# Designing a minibinder against a hemerythrin-like protein

The target is a hemerythrin-like domain-containing protein from Desulfurella.

Target sequence: MSKLIDDLLKEHKKLFSLLDELHNIDKEGAREKLFESKNLFLMHLDKEDRFLYSKFDEAKSKGVNVEENVLKFKEEMEEISKDVVNFFDTYKKGITDKIQFARDFGKIYGMLKIRMIKEETQLYPVYEKHFG

Starting binder: QSFTYEELLREYEEADREAEEVEKKFLSFNFGEDNEEFEKLEKEYARLMSRRFFYKMLLKIARDQ

The effect of each change is inferred from a modelled complex, so structures and outcomes alike are computed, not measured.

## Trial 1: Y45W + I61M

On the binder's second helix, Y45 rests against target K113 and I114, while I61 grazes target K98. What happens with tryptophan and methionine there?

The variant underperforms in silico against the parent sequence, meaning the best design so far, and both changes are dropped. No reliable binding arrangement emerges. Tryptophan may be too bulky, but methionine could also be responsible.

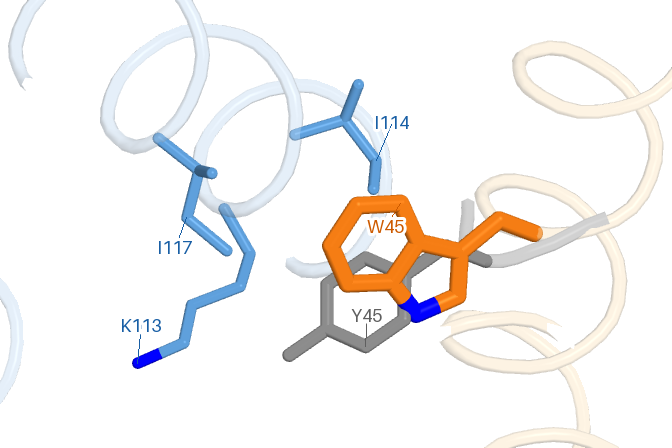
Y45W beside target K113, I114 and I117, with the old side chain gray, the new one orange and target residues blue. Dashes in these pictures mark polar contacts in a single prediction; the text follows the consensus of the predictions, so the two can differ.

## Trial 2: F53Y + M57Q

Binder F53 contacts target H23, F105 and Y109, and M57, one helical turn along, contacts target H23 and F101. Can both become more polar?

Predicted affinity falls sharply, and the parent sequence stays. The binder's placement becomes uncertain. Burying polar groups against aromatic rings may be costly, though either change could account for the drop.

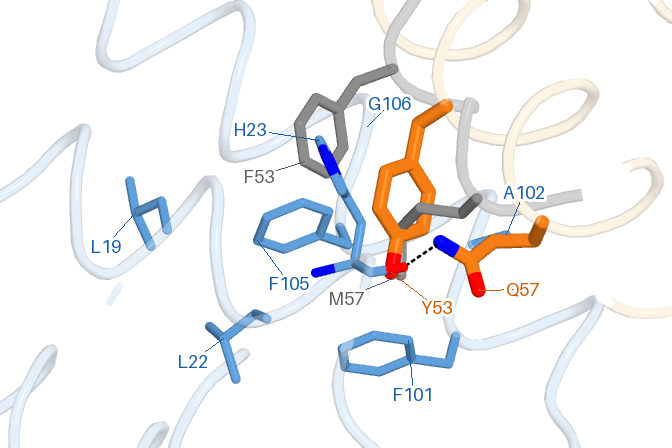
F53Y + M57Q among target residues including H23, F101 and F105.

## Trial 3: F31Y

F31, in the loop between the binder's helices, only brushes target Q122. Does an added hydroxyl matter here?

This change is predicted to be deleterious and is discarded. The complex cannot be modelled with confidence, which so slight an original contact does not explain.

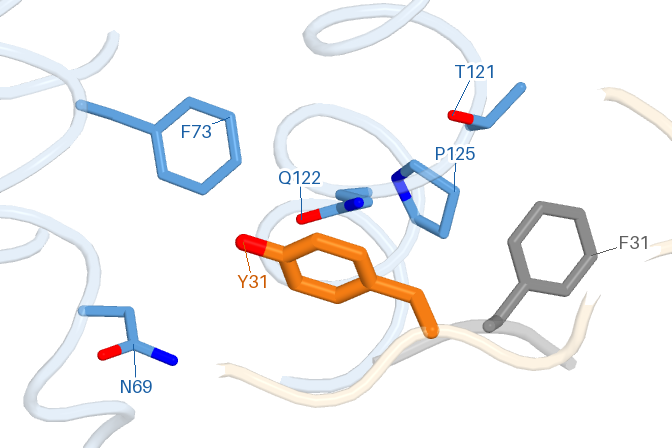
F31Y, overlaid on the earlier design's pose, near target N69, F73 and Q122.

## Trial 4: E42W + Y45K

Binder E42 lies against target I114 and forms a salt bridge with target K118, while Y45 covers target K113 and I114. How do tryptophan and lysine compare?

The pair comes out behind in the prediction and is not kept. There is no dependable structure to inspect, but removing an acid and adding a base near the target's lysines may be electrostatically unfavorable.

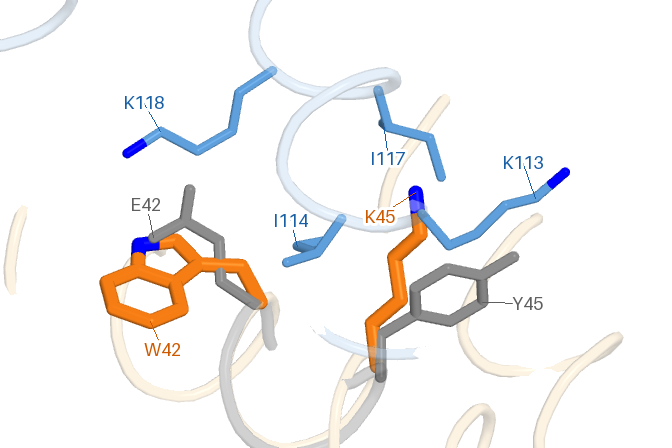
E42W + Y45K, overlaid on the earlier design's pose, with target K113, I114, I117 and K118.

## Trial 5: F53Y + F54Y

Binder F53 meets target H23, F105 and Y109, and its neighbor F54 meets target A102. What if both become tyrosine?

The result is a better predicted binder and becomes the parent sequence. Y53 lies on target H23, A102, F105 and G106, and Y54 reaches target I99 and R103. Elsewhere, binder E23 forms a salt bridge with target K113, while binder F38 and S50 gain contacts with target I114 and K107, respectively. Tyrosine may suit this mixed surface by pairing a flat ring with a polar tip. Neither change is isolated, but the result casts suspicion on M57Q in trial 2.

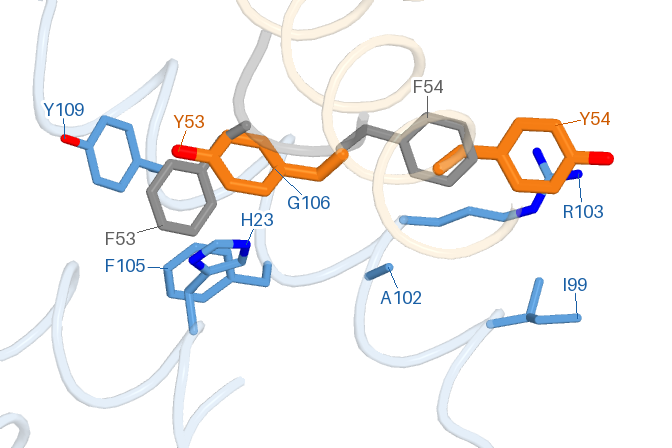
F53Y + F54Y with target residues including H23, I99, R103 and F105.

## Trial 6: Y45F + Y53D

Binder Y45 now covers target G110, K113 and I114, and Y53 covers target H23, A102, F105 and G106. What follows when the first loses its hydroxyl and the second becomes aspartate?

Predicted affinity falls, so neither change is kept. F45 trades target G110 for I117. D53 hydrogen-bonds to target H23 and still touches F105 and G106, but a small charged group probably covers that patch less well than a ring. The lost hydroxyl may also contribute.

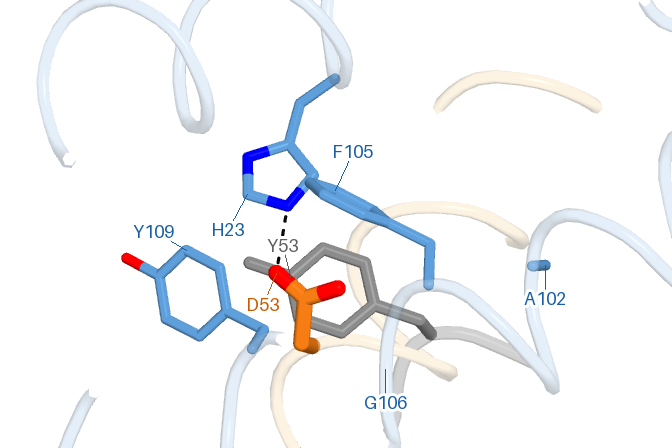
Y53D beside target H23, F105, G106 and Y109.

## Trial 7: F26Y + E42S

Binder F26, on the first helix, and E42, on the second, both press on target I114. How do tyrosine and serine fare there?

The variant underperforms badly in silico and is set aside. It has no convincing docked position. A hydroxyl at 26 and a shorter side chain at 42 could each disturb the packing around that isoleucine.

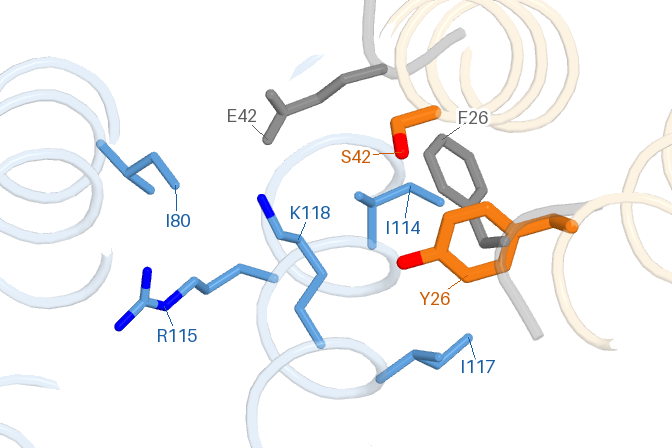
F26Y + E42S around target I114, I117 and K118.

## Trial 8: F31P + L58I

In the current parent sequence, loop residue F31 touches target E67, Q122 and V126, and binder L58 touches target I99. What do proline and isoleucine do?

They yield a poorer predicted binder and are dropped. I58 keeps its partner, and binder E42 regains its salt bridge with target K118, but P31 reaches only target Q122. Losing the ring's coverage is a likely cost, and proline may also reshape the loop.

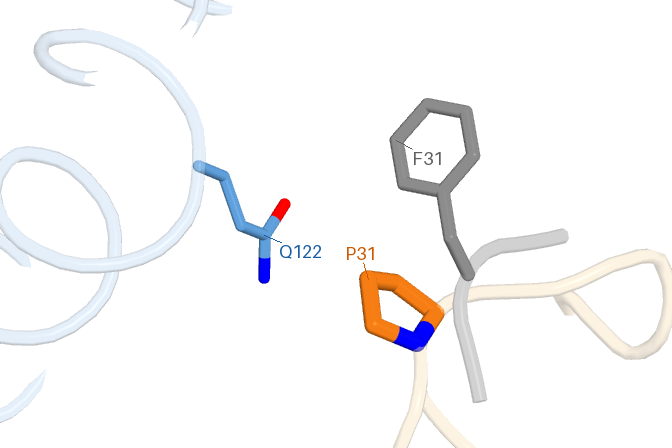
F31P at target Q122, with the old binder overlaid on the new pose.

## Trial 9: S50V

Binder S50 hydrogen-bonds to the backbone of target R103 and sits against target K107. What is the effect of trading its hydroxyl for a nonpolar branch?

The change is predicted to be beneficial and enters the parent sequence. V50 nestles against both R103 and K107, whose long carbon stems probably offer valine enough nonpolar surface to outweigh the lost hydrogen bond. Binder Y53 also picks up target Y109, while binder E23 goes from a salt bridge to simple contact with target K113.

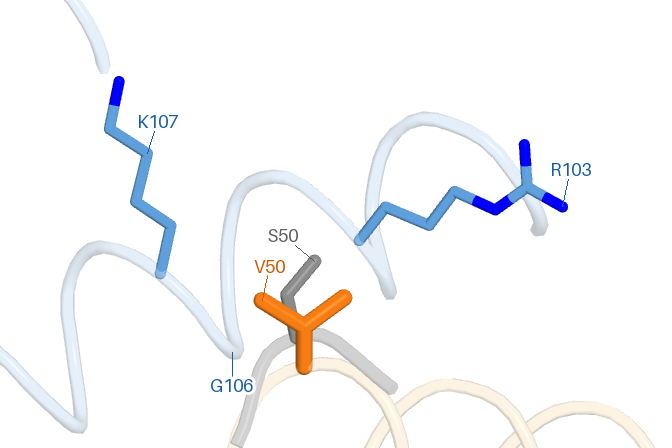
S50V next to target R103, G106 and K107.

## Trial 10: F31G + Y53V

Binder F31 now contacts target N69, F73, Q122 and V126. Binder Y53 lies across target H23, F105, G106 and Y109, with its backbone hydrogen-bonded to H23. Can smaller residues stand in for these rings?

The variant comes out far behind in the prediction and is discarded. No trustworthy complex forms in the model, plausibly because aromatic packing is removed at both ends of the interface at once.

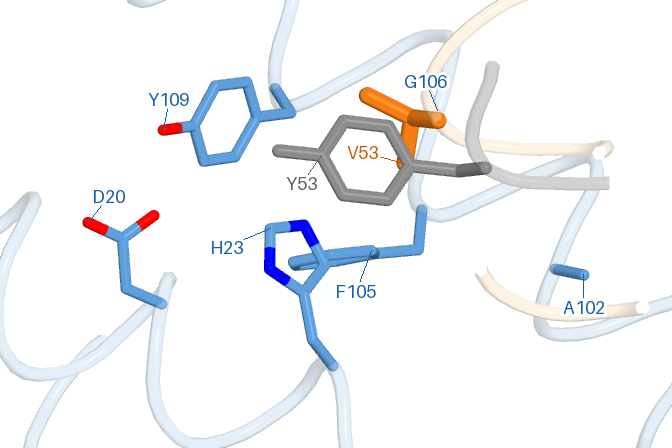
Y53V near target H23, F105, G106 and Y109.

## Trial 11: F31Y + K60E

Binder F31 sits among target N69, F73, Q122 and V126. Binder K60 touches target N24, hydrogen-bonds to the I25 backbone and forms a salt bridge with D26, though it is also near the like-charged K98. What do a hydroxyl and a charge reversal bring?

Predicted affinity drops steeply, and the parent sequence stands. Y31 touches only target T121 and Q122, E60 just skims target H23 and N24, and binder D34 loses its salt bridge with target K118. Both changes may contribute: F31Y underperforms alone in trial 3, and target D26 could repel glutamate.

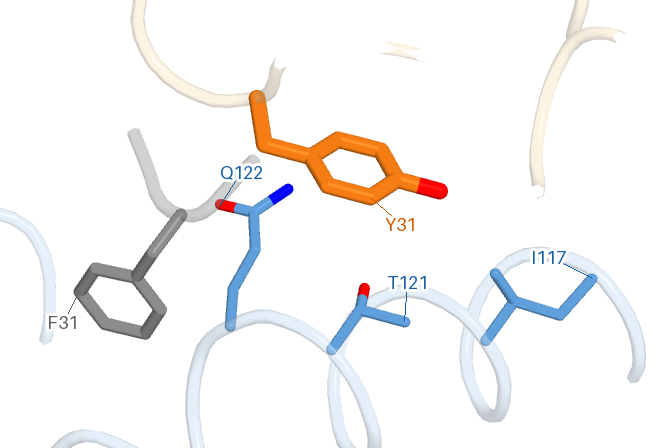
F31Y near target I117, T121 and Q122, with the old binder overlaid on the new pose.

## Trial 12: E42M

Binder E42 leans on target I114. How does nonpolar methionine fare beside that isoleucine?

It is predicted to be strongly deleterious and is not kept. M42 still touches I114, and binder E23 loses contact with target K113, which hardly explains so large an effect. Position 42 may need a polar tip.

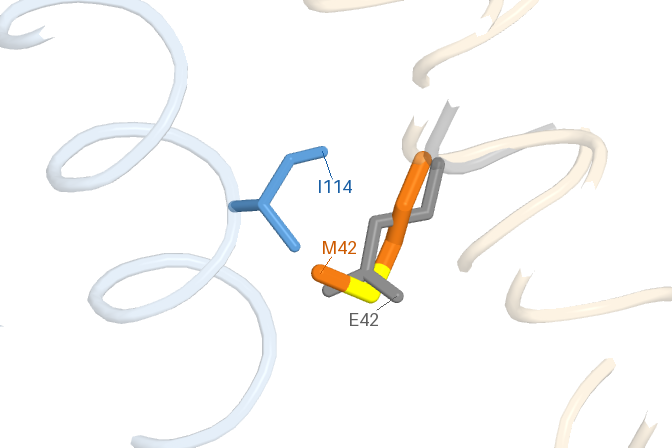
E42M against target I114.

## Trial 13: Y45H + K56I

Binder Y45 spans target G110, K113 and I114, and binder K56 lies on target H23. What happens with histidine and isoleucine?

This is a poorer predicted binder, so both changes are dropped. Each new residue keeps the old partners, and binder M57 gains target I99, so the contacts give no clear reason. Histidine's smaller ring may fit less snugly.

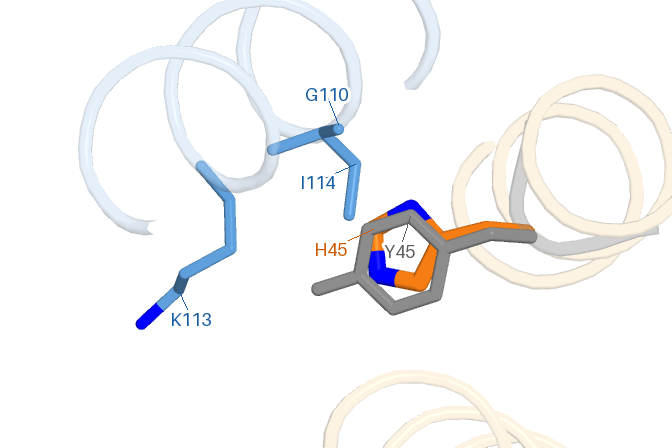
Y45H with target G110, K113 and I114.

## Trial 14: K60R

Binder K60 engages target N24, the I25 backbone and the charge of D26. Does arginine behave differently?

The swap is predicted to be neutral, and lysine stays. R60 lacks the salt bridge but still touches N24 and hydrogen-bonds to the target backbone at H23 and I25, perhaps an even exchange.

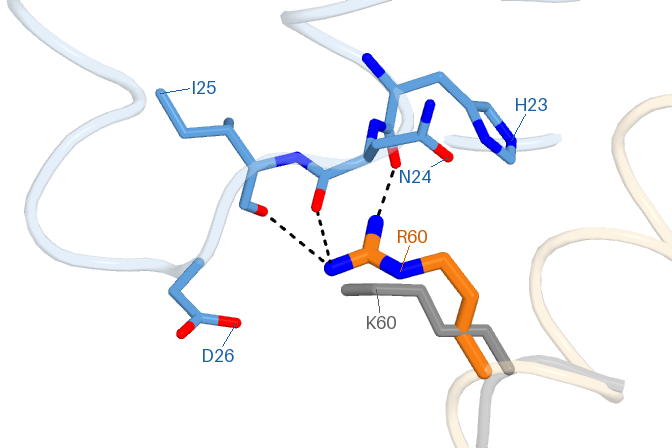
K60R alongside target H23, N24, I25 and D26.

## Trial 15: D64G

D64, near the end of the binder's second helix, has no consistent contact with the target. What does glycine do here?

Predicted affinity is about the same, and the parent sequence is retained. G64 has no lasting contact either, which probably explains the indifference. Binder K60 gains a hydrogen bond to the target H23 backbone, and binder Q65 a backbone hydrogen bond to target K98, without evident benefit.

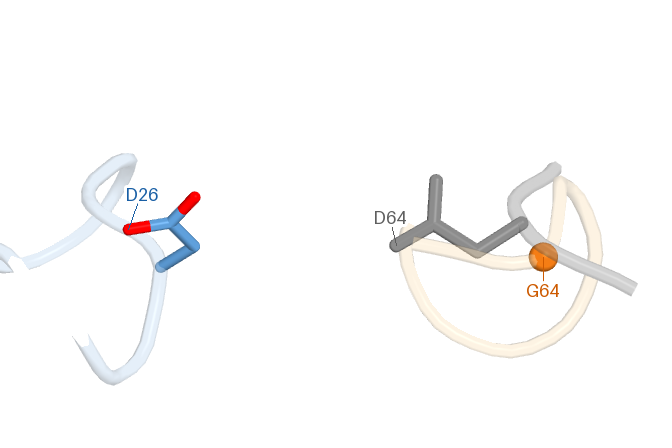
D64G with target D26.

## Trial 16: L27H + E42Q

L27, on the binder's first helix, makes only glancing contact with target I117 and T121, while binder E42 rests on target I114. How do histidine and glutamine compare?

The pair outperforms the parent sequence in silico and is carried forward. H27 settles onto I117 and T121, Q42 keeps I114, and the backbone of binder F29 gains a hydrogen bond to target Q122. Histidine may seat the adjoining loop better, while glutamine preserves glutamate's length and polarity, but the credit cannot be divided.

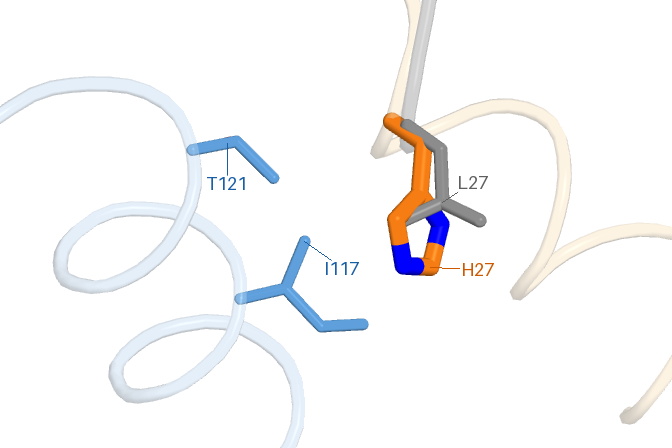
L27H beside target I117 and T121.

## Trial 17: M49Y

Binder M49 lies over target Y109 and G110. What happens when tyrosine takes its place?

The variant falls far behind in the prediction and is discarded. Its position on the target is unresolved. A rigid ring may not fit where flexible methionine lies close to the target helix.

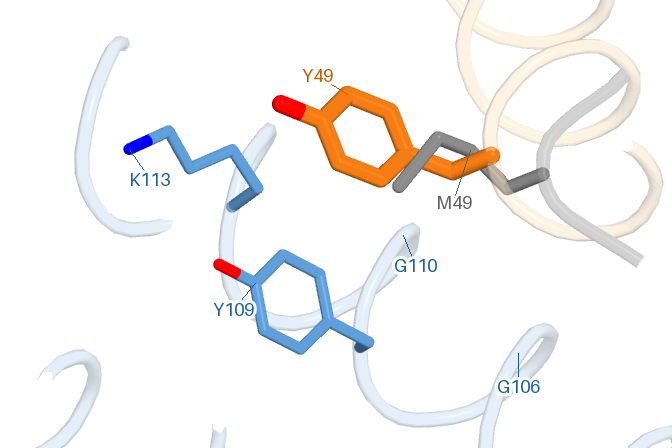
M49Y near target G106, Y109, G110 and K113.

## The final design

The best design, from trial 16, carries L27H + E42Q + S50V + F53Y + F54Y. It is a far better predicted binder than the start, with a confidently modelled interface.

Final binder: QSFTYEELLREYEEADREAEEVEKKFHSFNFGEDNEEFEKLQKEYARLMVRRYYYKMLLKIARDQ

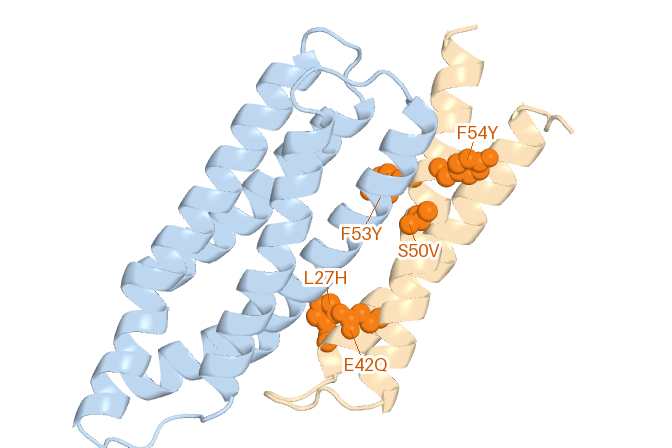
The whole final complex, with the target pale blue, the binder pale orange and side chains that differ from the start as orange spheres.

## What this target wants from a binder

The predictions favor aromatic and nonpolar side chains along the binder's second helix: Y45 over target G110, K113 and I114, flexible M49 over Y109 and G110, and valine at 50 against R103 and K107. They also favor the binder's tyrosine pair, with Y53 on target H23, F105, G106 and Y109 and Y54 on target I99 and R103. Binder M57 extends this surface, and either lysine or arginine suits position 60, near target D26.

At the other end, the favored design sets loop residue F31 among target V70, F73, L123 and V126, binder F26 on target I114 and I117, and binder H27 on target I117 and T121. Position 42 appears to suit a long polar side chain, glutamate or glutamine.

The predictions argue against tyrosine at binder positions 31 and 49 and methionine at 42, each tested alone. Paired changes suggest, less firmly, avoiding small residues at 31 and 53, replacements for Y45, glutamine at 57 and an acid at 60.